**Changing a helical minibinder against a Leptospira transcriptional regulator**

Target, a transcriptional regulator from Leptospira (possibly one domain of it): MKTQPRKKKESGTGVRERILDTATSLFYKQGFSSTGMRQIIQESNSVAASLYDHYPSKKELGLAYLARQEEKTLSDLQSLMDRYPDLGEFLRAWVILKEKQIRHGEFVGCPFAGFASQVMDSDPEYTEFLKDIVNKWIRMISDYLQKAIGSGQLKRNMDIQYVARRILMAYHGSITMWRMTQELRFIREMDDSLREIVEEYRIL
Starting binder, a 71-residue minibinder: SPREKLRAMKKDINELHFEMELNDILRDNPDLSEEERAEAEAKLKKKLDKQNAKDEAQDEAEEAAEDEAAA

The two are predicted to dock like this:
């Protein structure tokens, strides 16, 4: 016999997360500049007082959005790196996963680049937050490359941070071209670009 | 074979994507009961099985087309 789920008094944490869920979807798909607090209140089934108790301003909600997108992006990348310690397999898997996310409508572009484009120089706190995200991303790729050197996949004499930056730039270049054209060949060609960046450092 | 390696990788990535989706749900809904967590996982496992079947059918169709063109 199927039972109805019990109606649950929503906790303060539950309301806060529902608001952030709604804001995240709207900021990512509709745009940060195009989304007002009124729409978030309405679509999260909340009231203004409750929203402002958790997020006193659109700026604080915007920073919470960036933090959530950062956690998801870097956690997903780390999971992929953990699953594929072989460099060639990791790079190929990254491209395959990205194409899958695009085809399913889960990925519509880099949330950080999109946010940066909309806010420009409006607030230095946004700039500092985005800079930190990019630095963490580069550090994560650098750590992976260091492990690949330690396991004999890459030559010891390479500028790890420079190569990590090149990888991240190629990733974003392909995504940007796909975003502008809607042509998946730019995502598929990312595989070639990433392999070419690391090829001169490969052992074997 | 390269076909077999790619198919295996696609399947493995579908499984990883399932794990990522489940992690997202649990992170975004920390108050879920154990029963609610199990229901979410079961729903995602059905989605995973459906995606694997879809990928396999598509791979078989592409393989048949390539074999026909080579003949």
């Amino acid at each position: 016999m199927k039972t109805q789920p019990r109606k649950k008094k929503e906790s303060g944490t539950g309301v806060r997360e529902r608001i952030l869920d709604t804001a995240t979807s709207l900021f990512y798909k509709q745009g940060f500049s195009s989304t007002g607090m009124r729409q978030i209140i309405q679509e999260s089934n909340s009231v203004a007082a409750s929203l402002y108790d958790h997020y006193p301003s659109k700026k604080e909600l915007g920073l919470a959005y960036l933090a959530r997108q950062e956690e998801k992006t870097l956690s997903d990348l780390q999971s992929l790196m953990d699953r594929y310690p072989d460099l060639g397999e990791f790079l190929r898997a990254w491209v395959i996963l990205k194409e899958k996310q695009i085809r399913h409508g889960e990925f519509v572009g880099c949330p950080f680049a999109g946010f940066a484009s909309q806010v420009m120089d409006s607030d230095p706190e946004y700039t500092e937050f985005l800079k930190d995200i990019v630095n963490k991303w580069i550090r994560m790729i650098s750590d992976y490359l260091q492990k690949a050197i330690g396991s004999g996949q890459l030559k010891r004499n390479m500028d790890i941070q420079y190569v990590a930056r090149r990888i991240l730039m190629a990733y974003h270049g392909s995504i940007t071209m796909w975003r502008m054209t809607q042509e998946l060949r730019f995502i598929r060609e990312m595989d070639d670009s990433l392999r070419e960046i690391v090829e001169e450092y490969r052992i074997l | 074979s390269p076909r077999e390696k790619l198919r295996a990788m696609k399947k493995d990535i579908n499984e990883l994507h399932f794990e990522m989706e489940l992690n997202d749900i649990l992170r975004d809904n920390p108050d879920l009961s154990e029963e609610e967590r199990a229901e979410a996982e079961a729903k995602l496992k059905k989605k995973l099985d459906k995606q694997n079947a879809k990928d396999e059918a598509q791979d078989e169709a592409e393989e048949a087309a390539e074999d026909e063109a080579a003949a």

The structures described here are computer models, and the changes in binding are what a computational model forecasts, not anything that was observed. The modelled site on the target was mostly helical. Its apolar part was formed by Leu80, Ala93, Ile96 and Leu97, with Tyr84 beside them in a loop. Around this lay many charged residues: the basic Arg68, Lys72, Arg83, Arg92, Lys100 and Arg103, and the acidic Glu71, Asp76, Glu89 and Glu106.

The binder met this surface mainly with its first helix. There, Met9, Ile13, Leu16 and Met20 covered apolar ground, while Asp12, Glu15, Glu19, Asp24, Arg27 and Asp28 paired with target residues of opposite charge. The second helix contributed little beyond a hydrogen bond from Gln51 to the target's His104. Each mutant below was compared with the baseline, the best design so far, which at first was the starting binder.

The first mutant carried Ile13Val and Lys54Tyr, and its predicted binding was stronger than the baseline's. On the first helix, Ile13 had lain against the target's Tyr84, Ala93, Ile96 and Leu97; the smaller Val13 kept all but Tyr84. On the second helix, Lys54 had made no steady contact, whereas Tyr54 rested on Arg103. The new aromatic contact may have helped, but the two changes were not separated. Both were carried into the baseline.

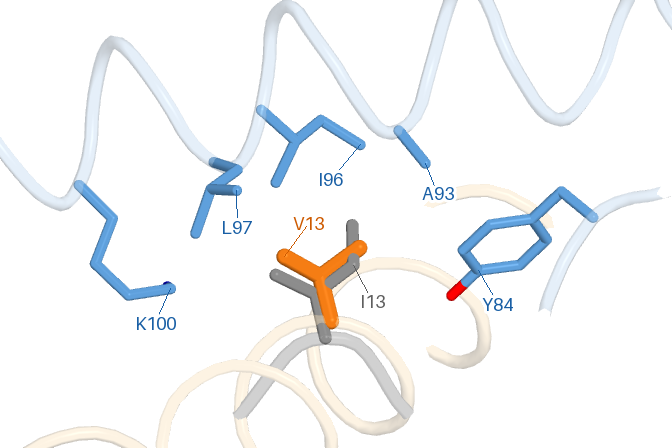
Ile13Val in close-up, with the old side chain gray, the new one orange, and the target's Tyr84, Ala93, Ile96, Leu97 and Lys100 blue. Throughout, dashed lines are the polar contacts of just the one model drawn; the discussion ignores those that don't recur across predictions.

The second mutant combined Met9Leu, Met20Lys and Gln51Glu, and its predicted binding was unchanged. Met9 had covered the target's Glu89, Arg92, Ala93 and Ile96; Leu9 gave up Ala93 and reached Tyr84. Lys20 exchanged Met20's contact with Leu97 for a salt bridge to Asp76, and Glu51 added one to Arg103. Elsewhere, binder Asp24 lost its salt bridge to Lys72, which perhaps offset these gains. The baseline stayed as it was.

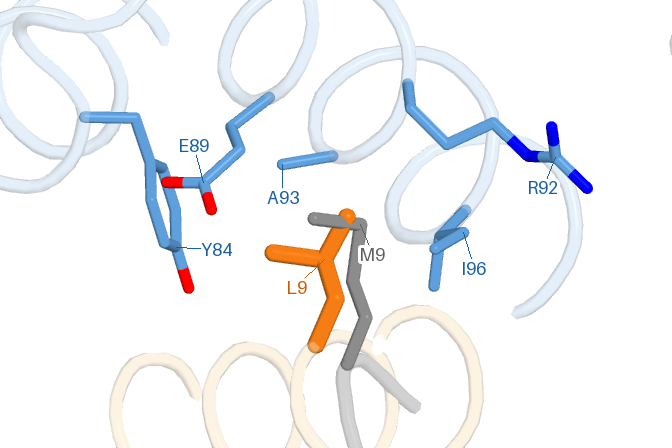
Met9Leu beside the target's Tyr84, Glu89, Arg92, Ala93 and Ile96.

Next came His17Met with Asp28Tyr, a mutant superior to the baseline by the score. Both positions were on the first helix. His17 had touched the target's Leu97 and Lys100 and hydrogen-bonded to Glu106; Met17 kept the first two and lost the hydrogen bond. Asp28 had contacted only Arg68, while Tyr28 covered Arg68 and Glu71 and hydrogen-bonded to Glu71. The larger surface of Tyr28 probably contributed, though the pair was tested only together. Both changes entered the baseline.

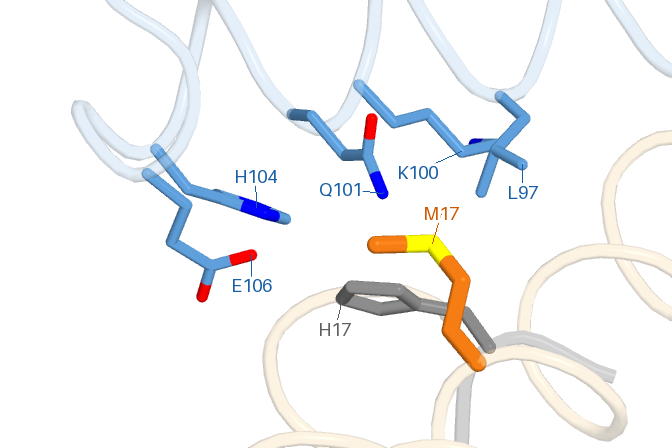
His17Met near the target's Leu97, Lys100, Gln101, His104 and Glu106.

Asp31Glu and Glu35Gln formed the fourth mutant, for which predicted binding was unchanged. Asp31, in the loop between the helices, had hydrogen-bonded to the target's Ser11, and Glu31 did the same, as might be expected of a side chain with the same charge. Residue 35, on the second helix, made no steady contact in either form. Neither change was kept.

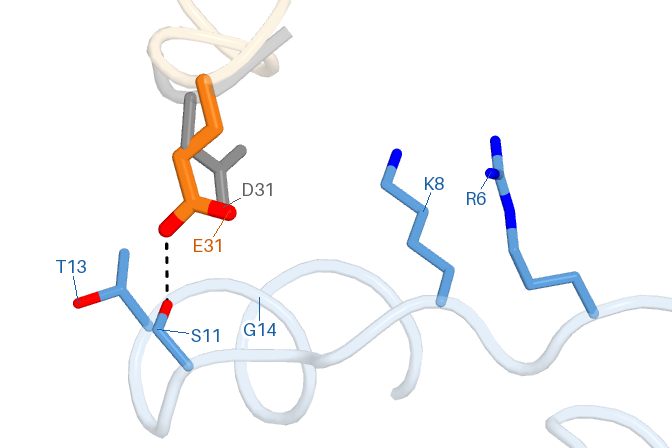
Asp31Glu with the target's Arg6, Lys8, Ser11, Thr13 and Gly14.

The fifth mutant brought Val13Glu, Asp24Lys and Tyr28Gln together on the first helix, and by the score it was far inferior. Glu13 still lay among the target's Leu80, Ala93, Ile96 and Leu97, and its side chain hydrogen-bonded to the backbone of Leu97. Asp24 had formed a salt bridge with Lys72; Lys24 made no steady contact, and neither did Gln28, where Tyr28 had covered Arg68 and Glu71. A likely contributor was the charge of Glu13 in an apolar setting, but the trio cannot be untangled. The baseline was retained.

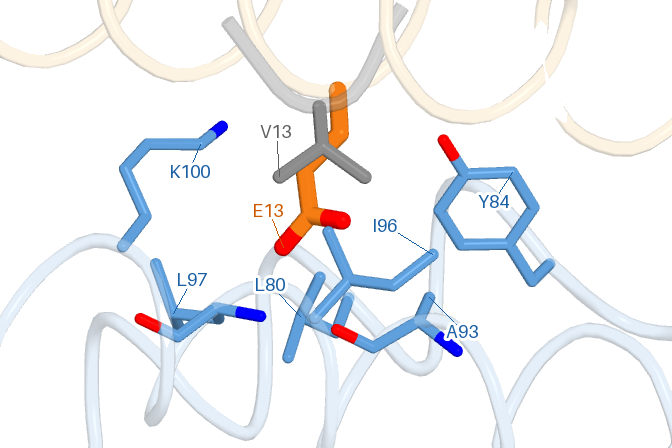
Val13Glu among the target's Leu80, Tyr84, Ala93, Ile96, Leu97 and Lys100.

With Met9Leu, Leu16Phe and Gln51Glu, predicted binding was improved. Leu9 touched the target's Tyr84, Arg92 and Ile96, giving up Glu89 and Ala93. Phe16 covered the same Ser79, Leu80 and Arg83 as Leu16 had. Gln51 had only rested on His104, whereas Glu51 formed salt bridges with Lys100 and Arg103 and a hydrogen bond with His104. An acidic side chain between two basic ones is a plausible source of the gain, although the changes came as a set. All three joined the baseline.

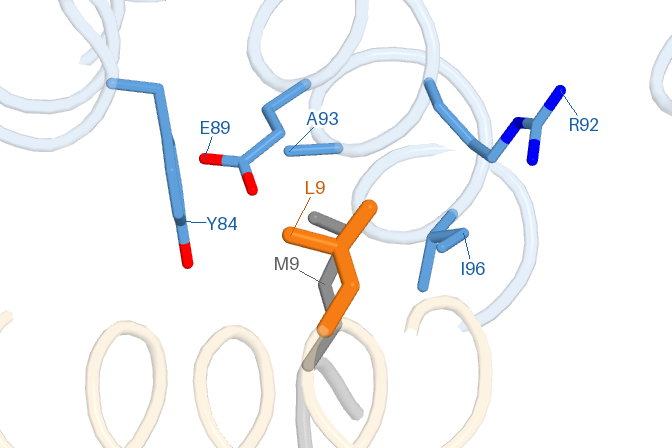
Met9Leu, again with the target's Tyr84, Glu89, Arg92, Ala93 and Ile96.

Asp24Pro and Glu51Ile made up the seventh mutant, whose predicted binding was much weaker. Pro24 lost the salt bridge to the target's Lys72. Ile51, on the second helix, kept contact with His104 but not the salt bridges to Lys100 and Arg103. The modelled binder also shifted on the target. Both changes removed a negative charge that had faced basic residues, which probably mattered. Neither was adopted.

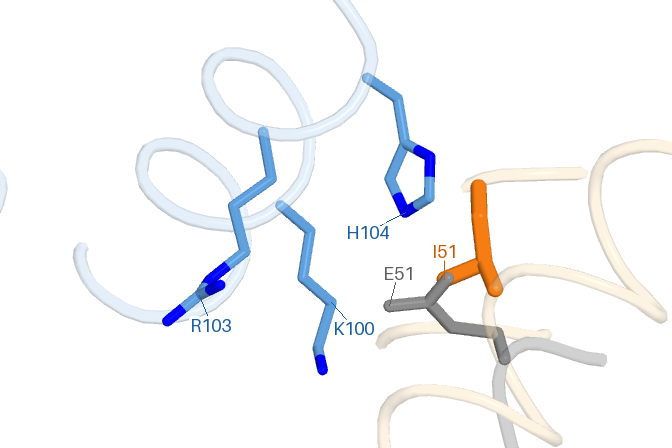
Glu51Ile near the target's Lys100, Arg103 and His104.

The eighth mutant, carrying Phe16Gln, Glu21Tyr and Glu51Gln, was far inferior by the score. Gln16 gave up the target's Ser79 and Leu80 and held only Arg83. Glu21 had sat near the like-charged Glu106; Tyr21 instead hydrogen-bonded to His104 and Glu106. Gln51 kept its hydrogen bond to His104 but no salt bridge. The new bonds at position 21 evidently did not make up for the rest, and a polar Gln16 was probably a poor partner for Leu80. The baseline stood.

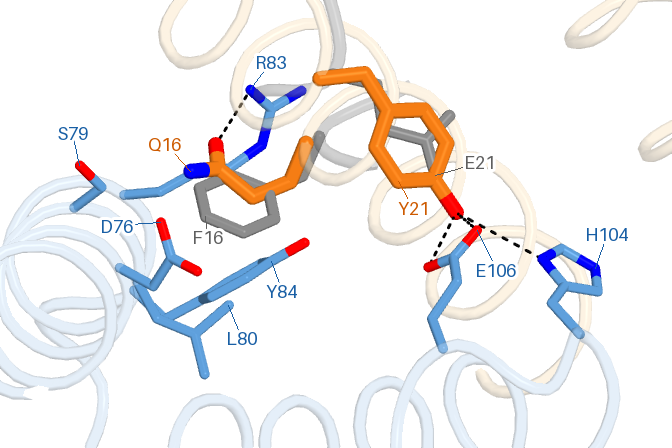
Phe16Gln and Glu21Tyr with the target's Asp76, Ser79, Leu80, Arg83, Tyr84, His104 and Glu106.

For Asp12Ile with Tyr54Asp, predicted binding was greatly reduced. Asp12, on the first helix, had formed a salt bridge with the target's Arg83 and a hydrogen bond with Tyr84. Ile12 still touched both residues, but could do neither. Asp54 made no steady contact, so Tyr54's hold on Arg103 was gone too. The loss of charge opposite Arg83 is a reasonable partial explanation. The baseline was not altered.

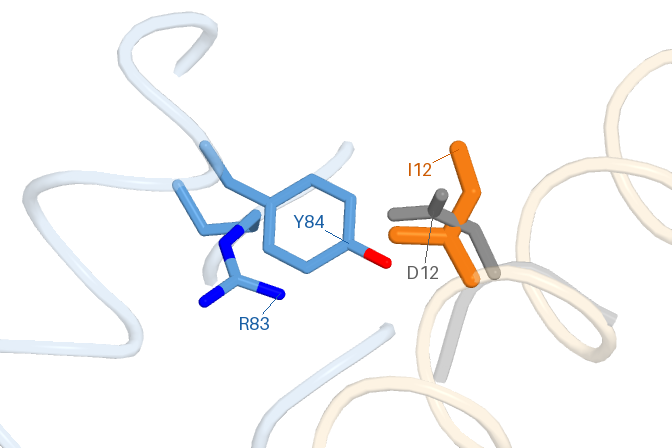
Asp12Ile beside the target's Arg83 and Tyr84.

The tenth mutant changed two second-helix residues, Glu51Gln and Tyr54Lys, and was inferior to the baseline. Gln51 retained the hydrogen bond to the target's His104 but lost the salt bridges to Lys100 and Arg103, while Lys54 no longer touched Arg103. Since glutamine is uncharged, it could not replace glutamate between two basic residues, which may account for part of the drop. Both changes were dropped.

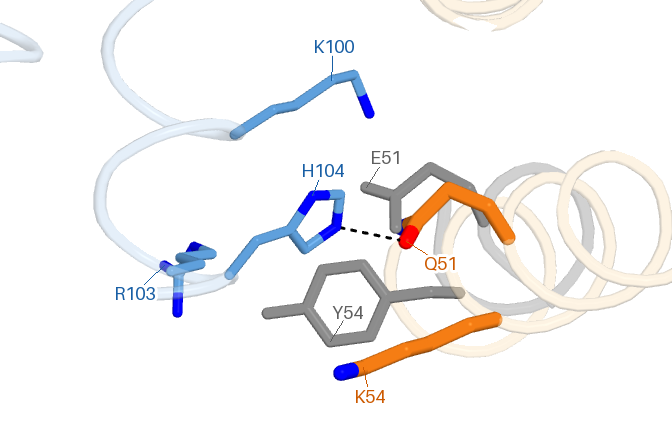
Glu51Gln and Tyr54Lys near the target's Lys100, Arg103 and His104.

Glu15Phe, Tyr28Met and Glu51Ala came next, and predicted binding was weaker. Residue 15 only grazed the target's Arg83, as glutamate or as phenylalanine. Met28 lost Tyr28's contact with Arg68, and Ala51 touched nothing steadily. Alanine is small and uncharged, so the loss of everything Glu51 had reached was probably part of the cost. The baseline remained in place.

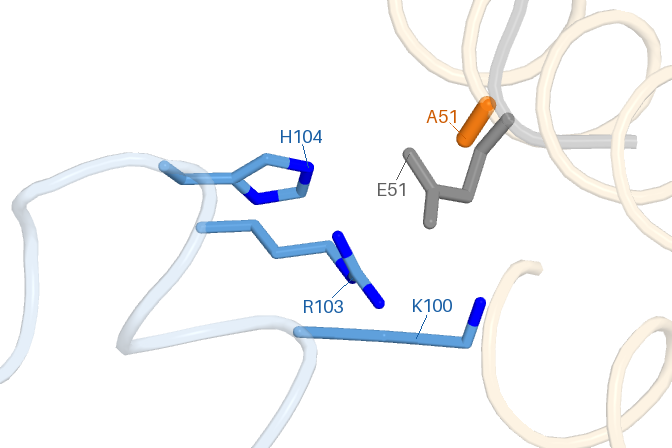
Glu51Ala with the target's Lys100, Arg103 and His104.

With Asn14Leu and Phe16Leu, both on the first helix, the mutant was inferior by the score. Asn14 had hydrogen-bonded to the target's Lys100; Leu14 merely lay against it. Leu16 touched the same Ser79, Leu80 and Arg83 as Phe16. The lost polar link at position 14 may have counted, as may the smaller side chain at 16, and the pair does not say which. Neither change was taken up.

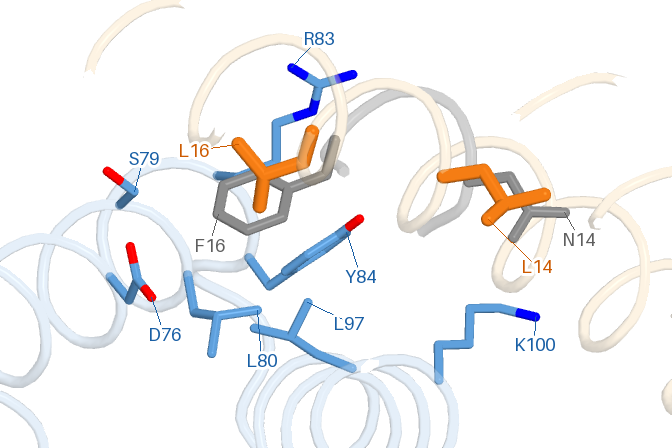
Asn14Leu and Phe16Leu among the target's Asp76, Ser79, Leu80, Arg83, Tyr84, Leu97 and Lys100.

Phe16Met and Glu51Arg gave a mutant with much weaker predicted binding. The model placed the binder differently on the target: Met16 lay against Ile96 and Lys100 instead of Ser79, Leu80 and Arg83, and Arg51 formed a salt bridge with Glu89. In the old placement, Arg51 would have put a positive charge near Lys100 and Arg103, which may be why that arrangement was lost. The baseline was kept.

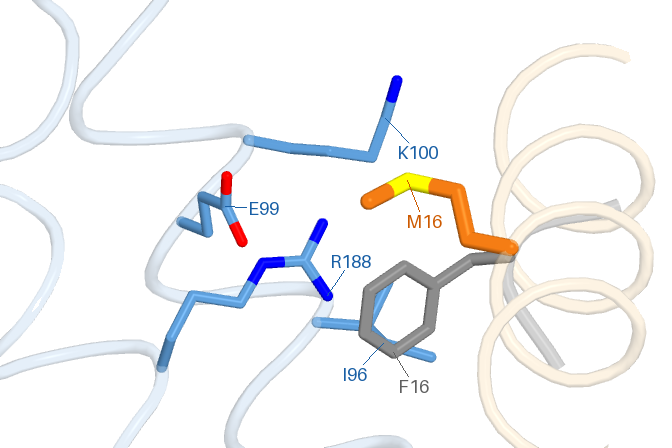
Phe16Met, with the old binder laid onto the new pose and the target's Ile96, Glu99, Lys100 and Arg188 drawn.

The next mutant paired Asp12Tyr with Met20His, and its predicted binding was reduced. Tyr12 still touched the target's Arg83 and Tyr84, but without Asp12's salt bridge or hydrogen bond. His20 replaced Met20's contact with Asp76 by a hydrogen bond to the same residue. As tyrosine carries no negative charge, the lost pairing with Arg83 probably contributed. Neither change went forward.

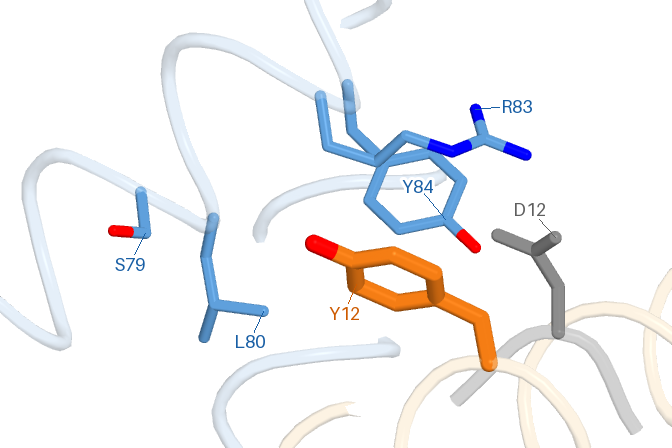
Asp12Tyr near the target's Ser79, Leu80, Arg83 and Tyr84.

Leu6Gln and Asp12Pro followed, and this mutant too was inferior to the baseline. Near the start of the first helix, Leu6 had rested on the target's Arg92, whereas Gln6 touched Ile96. Pro12 only skimmed Arg83 and Tyr84, having no charge to offer the arginine, which is a likely part of the loss. The baseline did not change.

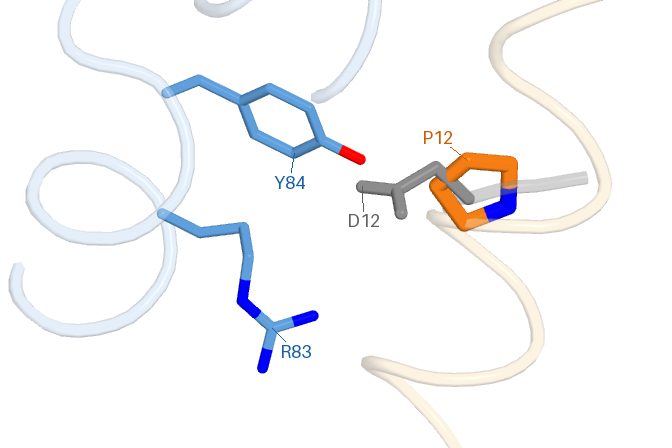
Asp12Pro beside the target's Arg83 and Tyr84.

For Glu15Gln with Gln58Glu, predicted binding was unchanged. Gln15 brushed the target's Arg83 as lightly as Glu15 had. On the second helix, Gln58 had made no steady contact, and Glu58 came only marginally near Arg188. With so little contact at either position, a small effect is unsurprising. The changes were not kept.

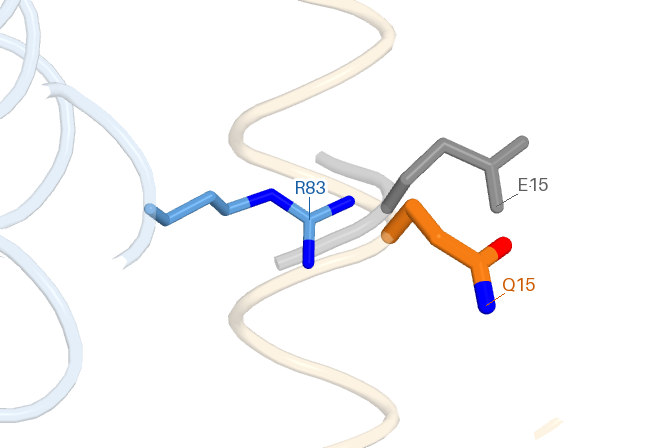
Glu15Gln near the target's Arg83.

Leu6Met and Phe16Ala also left predicted binding unchanged. Met6 stayed on the target's Arg92, as Leu6 had. Ala16 kept Arg83 but lost Ser79 and Leu80, while the binder's Met20 gained contact with Leu80 and Leu97. That gain may have compensated for the smaller side chain, though the contacts do not settle it. The baseline was left alone.

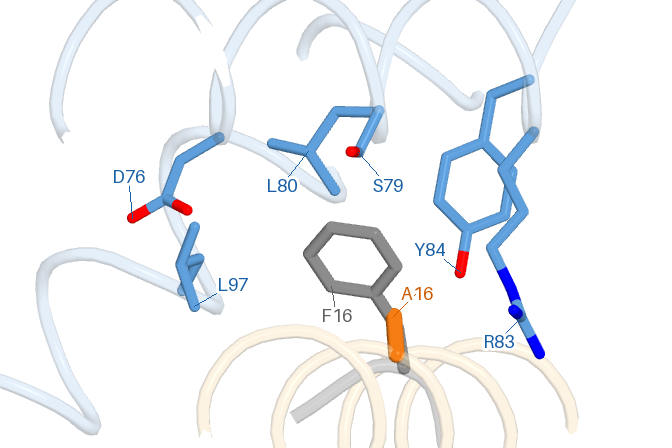
Phe16Ala with the target's Asp76, Ser79, Leu80, Arg83, Tyr84 and Leu97.

The eighteenth mutant joined Leu9Arg, Val13Ile and Glu51Gln, and it was far inferior by the score. Arg9 formed a salt bridge with the target's Glu89 but gave up Tyr84 and Arg92. Ile13 reached more residues than Val13, adding Tyr84 and Lys100, so lost contact there does not explain the result. Gln51 again lacked the salt bridges to Lys100 and Arg103, a probable contributor. None of the three was adopted.

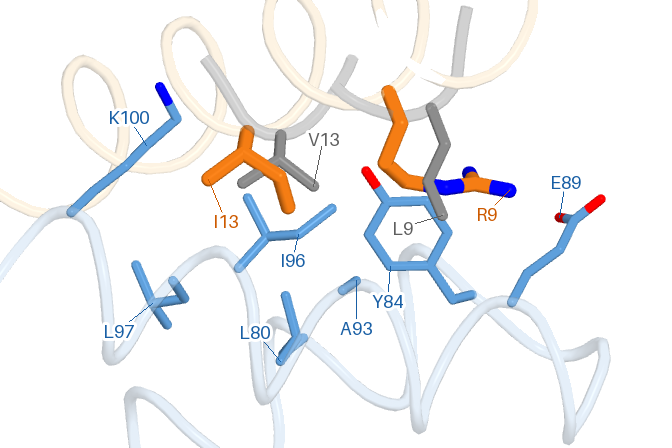
Leu9Arg and Val13Ile with the target's Leu80, Tyr84, Glu89, Ala93, Ile96, Leu97 and Lys100.

The best design overall was therefore the sixth mutant, which differed from the starting binder by Met9Leu, Ile13Val, Leu16Phe, His17Met, Asp28Tyr, Gln51Glu and Lys54Tyr. Its predicted binding was far stronger than the starting binder's.

Best design: SPREKLRALKKDVNEFMFEMELNDILRYNPDLSEEERAEAEAKLKKKLDKENAYDEAQDEAEEAAEDEAAA

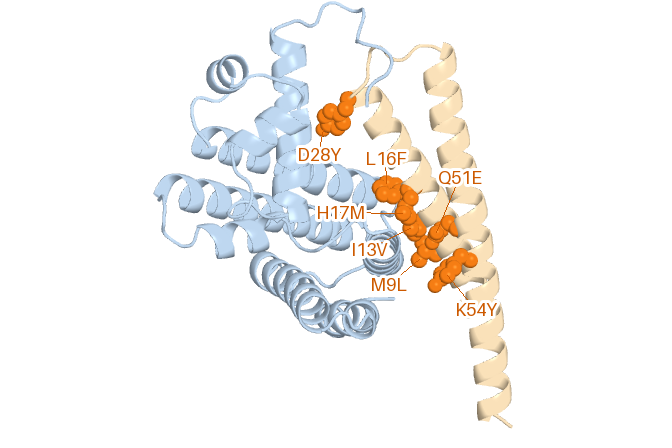
The whole modelled complex, with the target pale blue, the binder pale orange, and the side chains that differ from the starting binder as orange spheres.

Taken together, the predictions favored a first helix with an apolar stripe and acidic residues beside it. Positions 9, 13 and 17 called for apolar side chains against the target's Ile96 and Leu97 and their neighbors: leucine, valine and methionine in the best design. Charge at 9 or 13 appeared only in far inferior mutants, though always with other changes. Whether valine truly surpassed isoleucine at 13 was not isolated. Position 16 suited phenylalanine, yet alanine there, alongside Leu6Met, cost nothing, so the ring was not shown to be essential.

Aspartate was favored at 12, facing Arg83, and at 24, facing Lys72; every mutant that replaced either was inferior. Glutamate was favored at 51, between Lys100 and Arg103, and isoleucine, glutamine, alanine and arginine all fared worse there once the baseline held glutamate. Tyrosine was favored at 28 and 54, where it lay against Arg68 and Arg103. All of these lessons come from combined changes, so each remains provisional. Positions 15, 31, 35 and 58 touched the target lightly or not at all, or kept their contact when changed, and conservative swaps there made no predicted difference. The patterns to avoid were charge within the apolar stripe, and neutral or basic side chains where an acidic one faced the target's lysines and arginines.